The surface this nanobody covers on its target, a glutaredoxin domain-containing protein from Bacillaceae, combines a largely hydrophobic helical face with neighboring loops that carry acidic side chains. All structures and binding effects described here are computed rather than measured, and may be mistaken.

Target sequence: MGEYNVVVYTSDSCIHCTKVLELLREWDISFTEKNISQNADFYKEMKEMGVYGAPVTFIDGQQVLGFQKRKLKKYLGIDEVSSYIRQRALSNQN

Starting nanobody: ELQLVESGGGLVQAGGSLTVSCAASGFTSGGIVTHWSRQAPGKERELVATIIYRGITYYADTVKGRFTISRDNAKNTLYLQMNSLKPEDTAMYYCARVPFLGGIREYWGQGTQVTVSG

Co-folded model of the target and the binder:
């Protein structure tokens, strides 16, 4: 299984697009932005996947329509960070 | 291919300093969790230092104040600065990157040896 890939389709003057990008930056996630207002080929790509509105975020092909913080957090595994650290720290105790 | 390669290990006197590095290749993200762990002869691997999203760091109590984890996203490299080294710090040091925690995917390097004498 390889590393996952994050792509965000955005458009100009899009408040929800800004919120998605801000969250990904806050979470220190590398992503590719494809602005459909600036390149019609990006809009073609989005439409071919059945999506007609920005923002849409793809995480290893898993689709998140709009600004859905909970789904972004879940698909990126942000919810599991504390549990992961605790499990590894508990391994240190012995 | 996804690969992590540690370097910078060596022999150092007690009280000395050393920086180990971890170069990542093939990765397209910095990982939600990245960490240094170490394994001394006859002991289990232990977590030493961690960076998570937003740059928040955690350290094992045995290294707090002496070790500093950092990363350079432009070079895709993780660092561990080790100061005031003690013989007890002697171990194989491994970096790990966890780019995806839904169904946990961990990638590990092969390690770099740090030996503290005196």

Numbering is sequential along each chain, and mutations always refer to the binder. At the start, the binder's CDR1 reaches from target E3 to the helical residues V81 and Y84. CDR2 lies against target E26, W27, I78, V81 and I85, while CDR3 spans target Y4, D60, Y84 and R88. This design is the first running best.

For this binder, I32G+Y53F is predicted to hinder binding. Beforehand, I32 in CDR1 rests against target I29, L76 and I78, and Y53 in CDR2 against target W27, I78 and V81. The candidate cannot be placed reliably, so its contacts are unknown. Losing the hydrophobic isoleucine is a plausible cost, but the two mutations cannot be separated here.

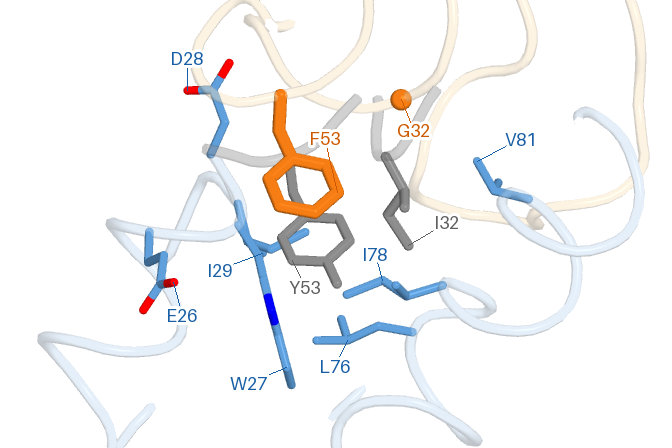
I32G+Y53F near target W27, I29, L76, I78 and V81, with old side chains gray, new ones orange and target residues blue. Throughout, dashed lines are the polar contacts of just the one model drawn; only those that persist from model to model count as bonds in the text.

If G102R goes ahead, the running best is expected to be outperformed as a binder. The CDR3 glycine only grazes target G77, whereas arginine lies against target D60 and forms a salt bridge with it. Pairing a long, positive side chain with this acidic residue probably explains the gain, though its neighbors also adjust: binder F100 picks up target V81 and Y84. G102R is carried forward.

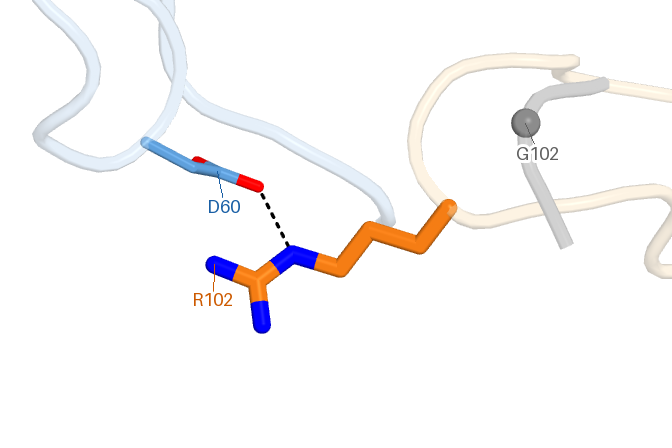
G102R beside target D60, with the old binder laid onto the new pose.

Looking at R54S+Y58I, the predicted binding verdict is unfavorable. In the running best's CDR2, R54 forms a salt bridge with target E26, and Y58 leans on target I85. Serine cannot supply that charge, and isoleucine lacks the broad ring. Either could matter, but the candidate has no dependable pose to show which, and it is dropped.

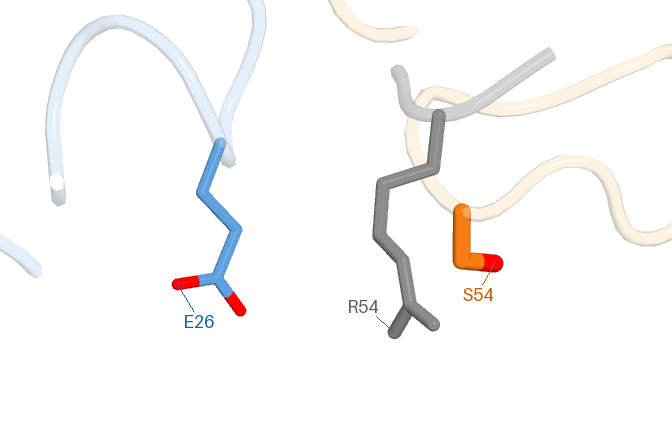
R54S beside target E26.

Applied to this binder, L101I is predicted to be strongly detrimental to binding. The CDR3 leucine nestles against target Y4 and L76. Isoleucine is equally large but branches closer to the backbone, which may suit the loop poorly in its present form. No trustworthy pose emerges to check that idea, and the running best stands.

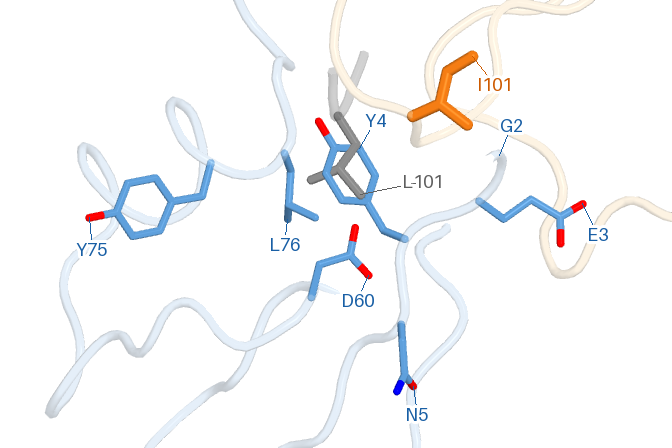
L101I among target E3, Y4, D60, Y75 and L76.

Note that P99R+L101I is expected to strengthen the complex greatly. Binder R99 touches target E3, as the proline did, while I101 keeps the contacts with target Y4 and L76 and adds I59 and D60. Binder T28 also gains a hydrogen bond to target Y4.

Since L101I alone fares so poorly, its value evidently depends on position 99. Removing the rigid proline may let CDR3 seat the isoleucine, and a positive charge may suit the acidic surroundings, although R99 shows no salt bridge. P99R is not tested alone, so the gain belongs to the pair. Both mutations join G102R in the running best.

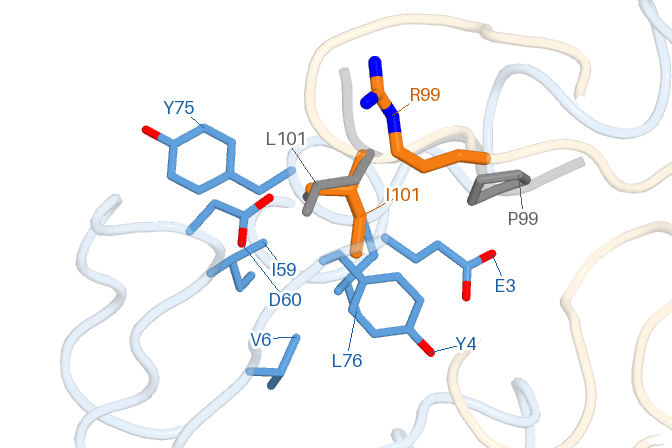
P99R+L101I with target E3, Y4, I59, D60 and L76.

For this binder, V98S is computed to hinder binding severely. The CDR3 valine sits against target Y84, and serine keeps that contact and even adds a hydrogen bond. Elsewhere, however, hydrogen bonds from binder T28 to target E3 and Y4 disappear, as does one from binder R54 to target D28. The new polar bond seems a poor exchange for a nonpolar side chain beside the ring, and valine stays.

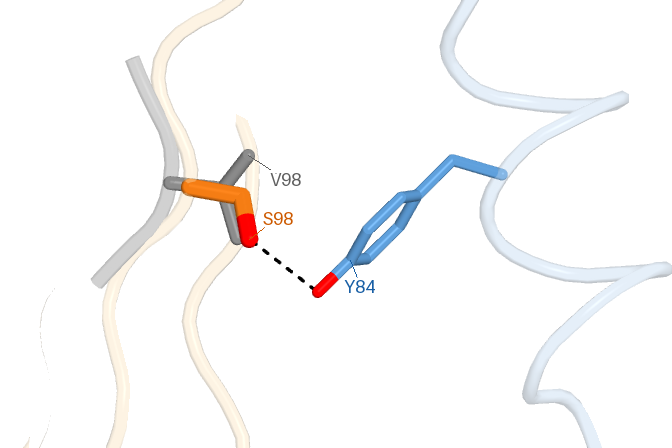
V98S beside target Y84.

If Y58V+R97M goes ahead, the running best is predicted to remain by far the better binder. Valine no longer reaches target I85, and uncharged methionine gives up the salt bridge between CDR3's R97 and target E3. Binder F27 and T28 lose contacts with that same glutamate. A loosened hold on it is a likely cause, though neither mutation is tested alone.

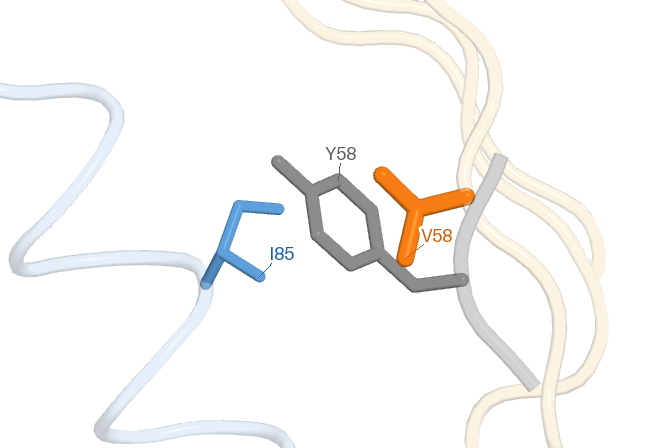
Y58V beside target I85.

Looking at T28I+I101M, the modelled verdict is unfavorable. T28 in CDR1 hydrogen bonds to target E3 and Y4, whereas isoleucine, lacking a hydroxyl, merely brushes target E3 and S30. Binder M101 keeps target I59 and L76 but trades Y4 and D60 for N5. The whole binder also shifts, so the loss cannot be pinned on either position, and neither mutation is kept.

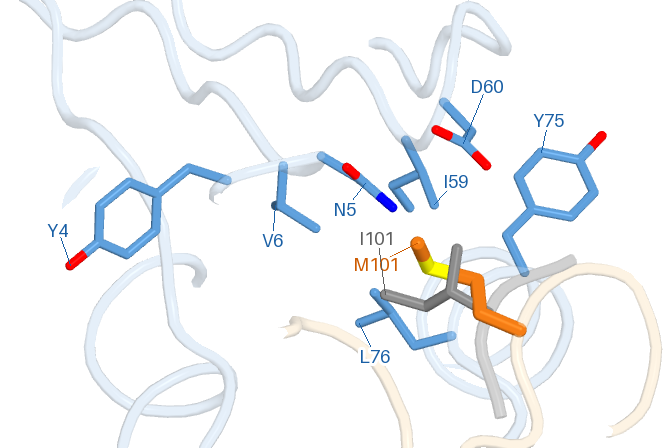
I101M among target Y4, N5, I59, D60 and L76.

Applied to this binder, Y53F+R97Q is predicted to be highly detrimental. Phenylalanine keeps the tyrosine's neighbors, but glutamine loses the salt bridge to target E3. The pose moves, and binder F27 and T28 again lose contacts with that glutamate. Both neutral replacements of R97 thus accompany large losses, suggesting that its charge helps anchor this edge, although each comes with a second mutation.

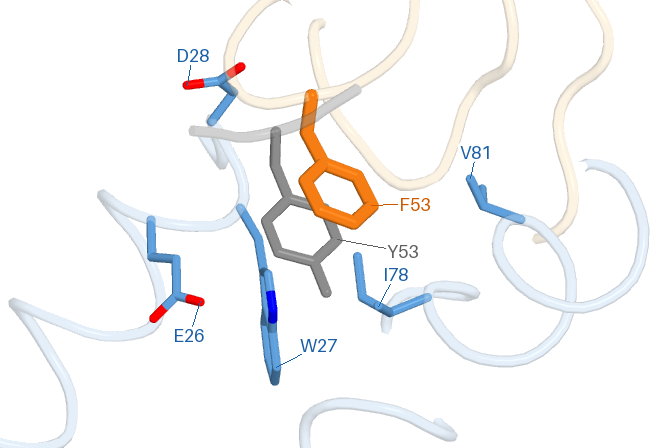
Y53F with target W27, D28, I78 and V81.

Note that Y58V+F100V is expected to weaken the complex. The ring of F100 in CDR3 spreads across target G77, E80, V81 and Y84, while the short valine reaches only G77. Binder position 58 also lets go of target I85. Both mutations leave less of the helical face covered, which probably accounts for the decline. The running best is unchanged.

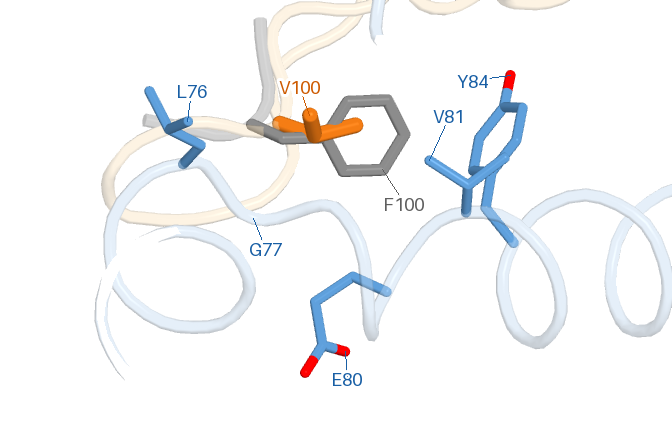
F100V against target G77, E80, V81 and Y84.

For this binder, T28V+Y53F is predicted to hinder binding sharply. Valine resembles threonine in shape but has a methyl in place of the hydroxyl; it loses the hydrogen bonds to target E3 and Y4 and only skims G2. Binder F53 retains target W27, I78 and V81 but loses D28. The pose shifts, as it does in the candidate containing T28I, hinting that the threonine's polar contacts help position CDR1. The pair is discarded.

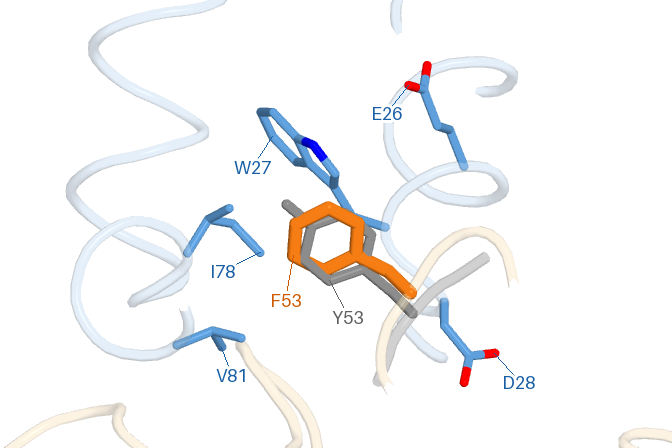
Y53F near target E26, W27, D28, I78 and V81.

If R54N goes ahead, the running best is expected to stay the better binder. In the running best, R54 lies along target E26 and makes a backbone hydrogen bond with target D28. Asparagine has no lasting contact with the target, and binder T28 loses its hydrogen bonds as well. Arginine's reach and positive charge probably suit this acidic rim, in keeping with the result for R54S+Y58I.

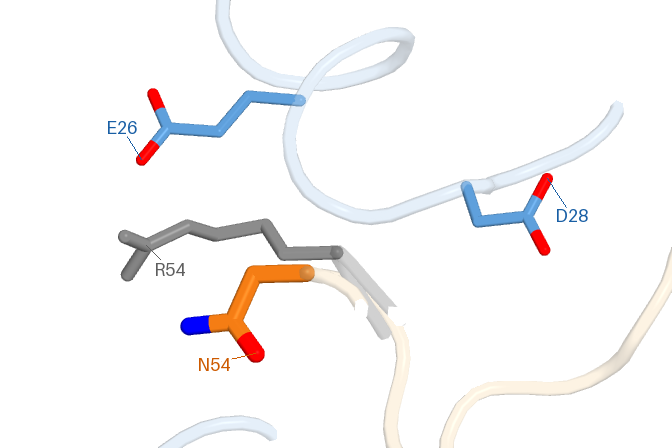
R54N beside target E26 and D28.

Looking at Y58V+F100M, the predicted verdict is roughly neutral. Methionine covers target G77, E80 and V81, though not Y84. Binder V58 again misses target I85, and binder R102 loses its salt bridge to target D60. This candidate differs from Y58V+F100V only at position 100, so methionine serves better there than valine, presumably because it reaches farther along the helix. With no clear gain, it is not carried forward.

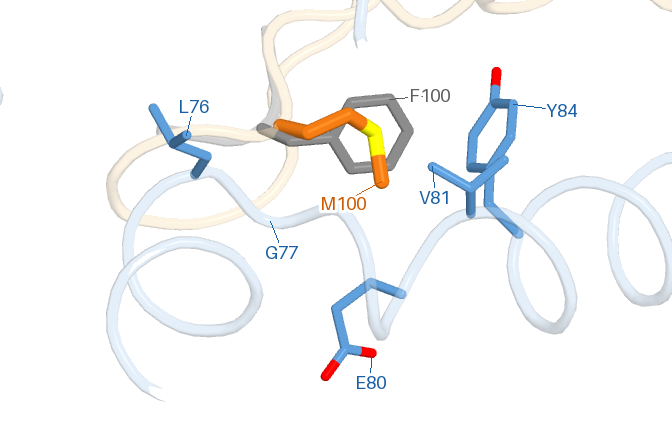
F100M against target G77, E80, V81 and Y84.

Applied on its own, Y53F is predicted to be detrimental to binding. The ring still meets target W27, D28, I78 and V81, while neighboring binder I52 loses touch with target I85. The tyrosine shows no hydrogen bond to the target, so the contacts do not clearly explain why its hydroxyl matters. Tyrosine stays, and Y53F may account for part of the losses in the earlier pairs containing it.

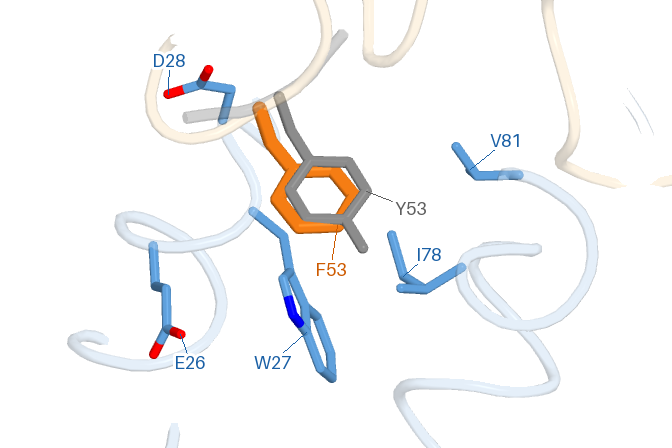
Y53F among target W27, D28, I78 and V81.

Note that F27Y+R99Y is expected to weaken the complex greatly. F27 in CDR1 rests on target E3, which Y27 hardly reaches. Binder Y99 contacts target E3 and Y4, but binder T28 loses its hold on target Y4 and S30. The new CDR3 ring may compete with CDR1 for space, and a positive charge near the glutamate is gone. Either mutation could be responsible, and neither is kept.

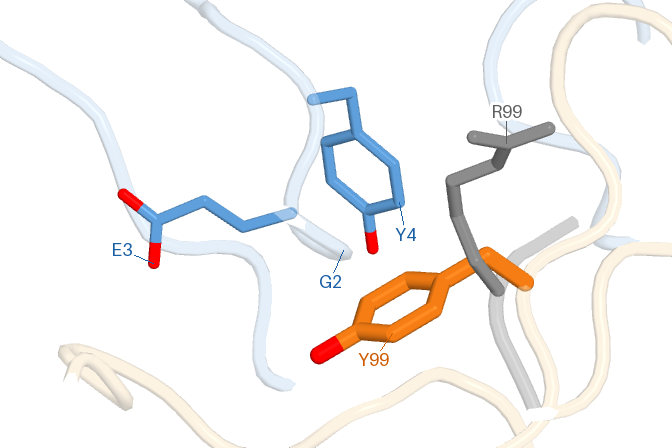
R99Y with target G2, E3 and Y4.

For this binder, R102G is modelled to hinder binding. Returning to glycine removes the salt bridge to target D60 and leaves no stable contact at this position, while binder T28 loses its hydrogen bonds to target E3 and Y4. The reversal shows that arginine is still favored over glycine after the other CDR3 mutations, so it stays.

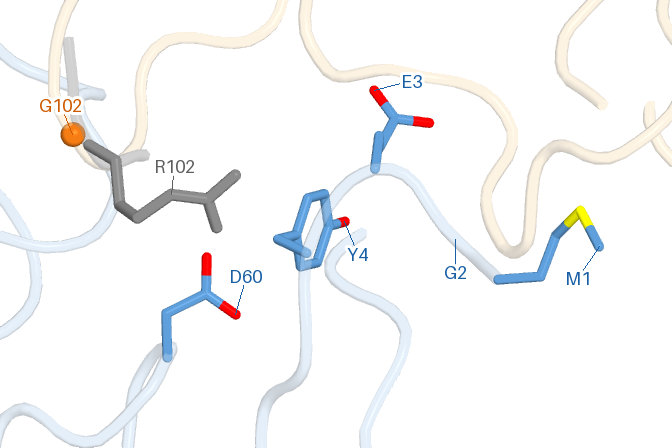
R102G with target G2, E3, Y4 and D60.

The best design overall carries P99R+L101I+G102R, all in CDR3. It is predicted to bind far better than the starting nanobody, with moderate confidence in the modelled interface.

Final nanobody: ELQLVESGGGLVQAGGSLTVSCAASGFTSGGIVTHWSRQAPGKERELVATIIYRGITYYADTVKGRFTISRDNAKNTLYLQMNSLKPEDTAMYYCARVRFIRGIREYWGQGTQVTVSG

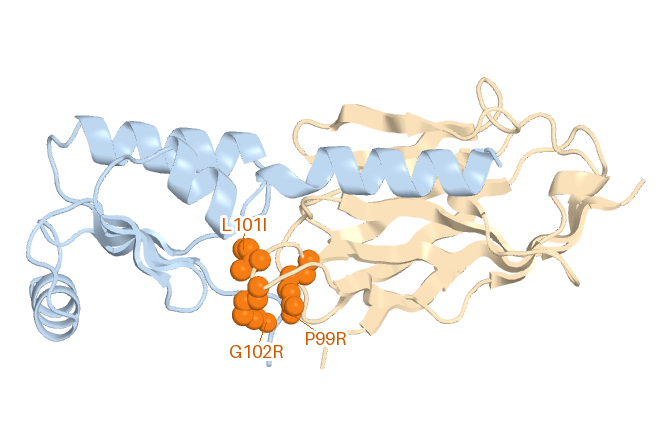
The whole final complex, with the target pale blue, the binder pale orange and the side chains of P99R+L101I+G102R as orange spheres.

Against this target, the predictions favor long, positive side chains along the acidic rim: binder R102 at target D60, R97 and R99 at target E3, and R54 at target E26. They also favor a small hydrogen-bonding residue, binder T28, beside target E3 and Y4. Hydrophobic and aromatic side chains carry much of the rest, with binder V98 against target Y84, Y53 over target W27, I78 and V81, and phenylalanine, or perhaps methionine, at binder position 100 along the helix. Binder I101 suits the patch around target Y4, I59 and L76 when R99 accompanies it.

The predictions argue against neutralizing those arginines, making binder position 28 nonpolar, putting serine at 98, shortening 100 to valine or removing the hydroxyl at 53, although several of these lessons rest on paired mutations. Above all, they favor judging neighboring CDR3 positions together, since the same isoleucine goes with a large loss when position 99 is proline and a large gain when it is arginine.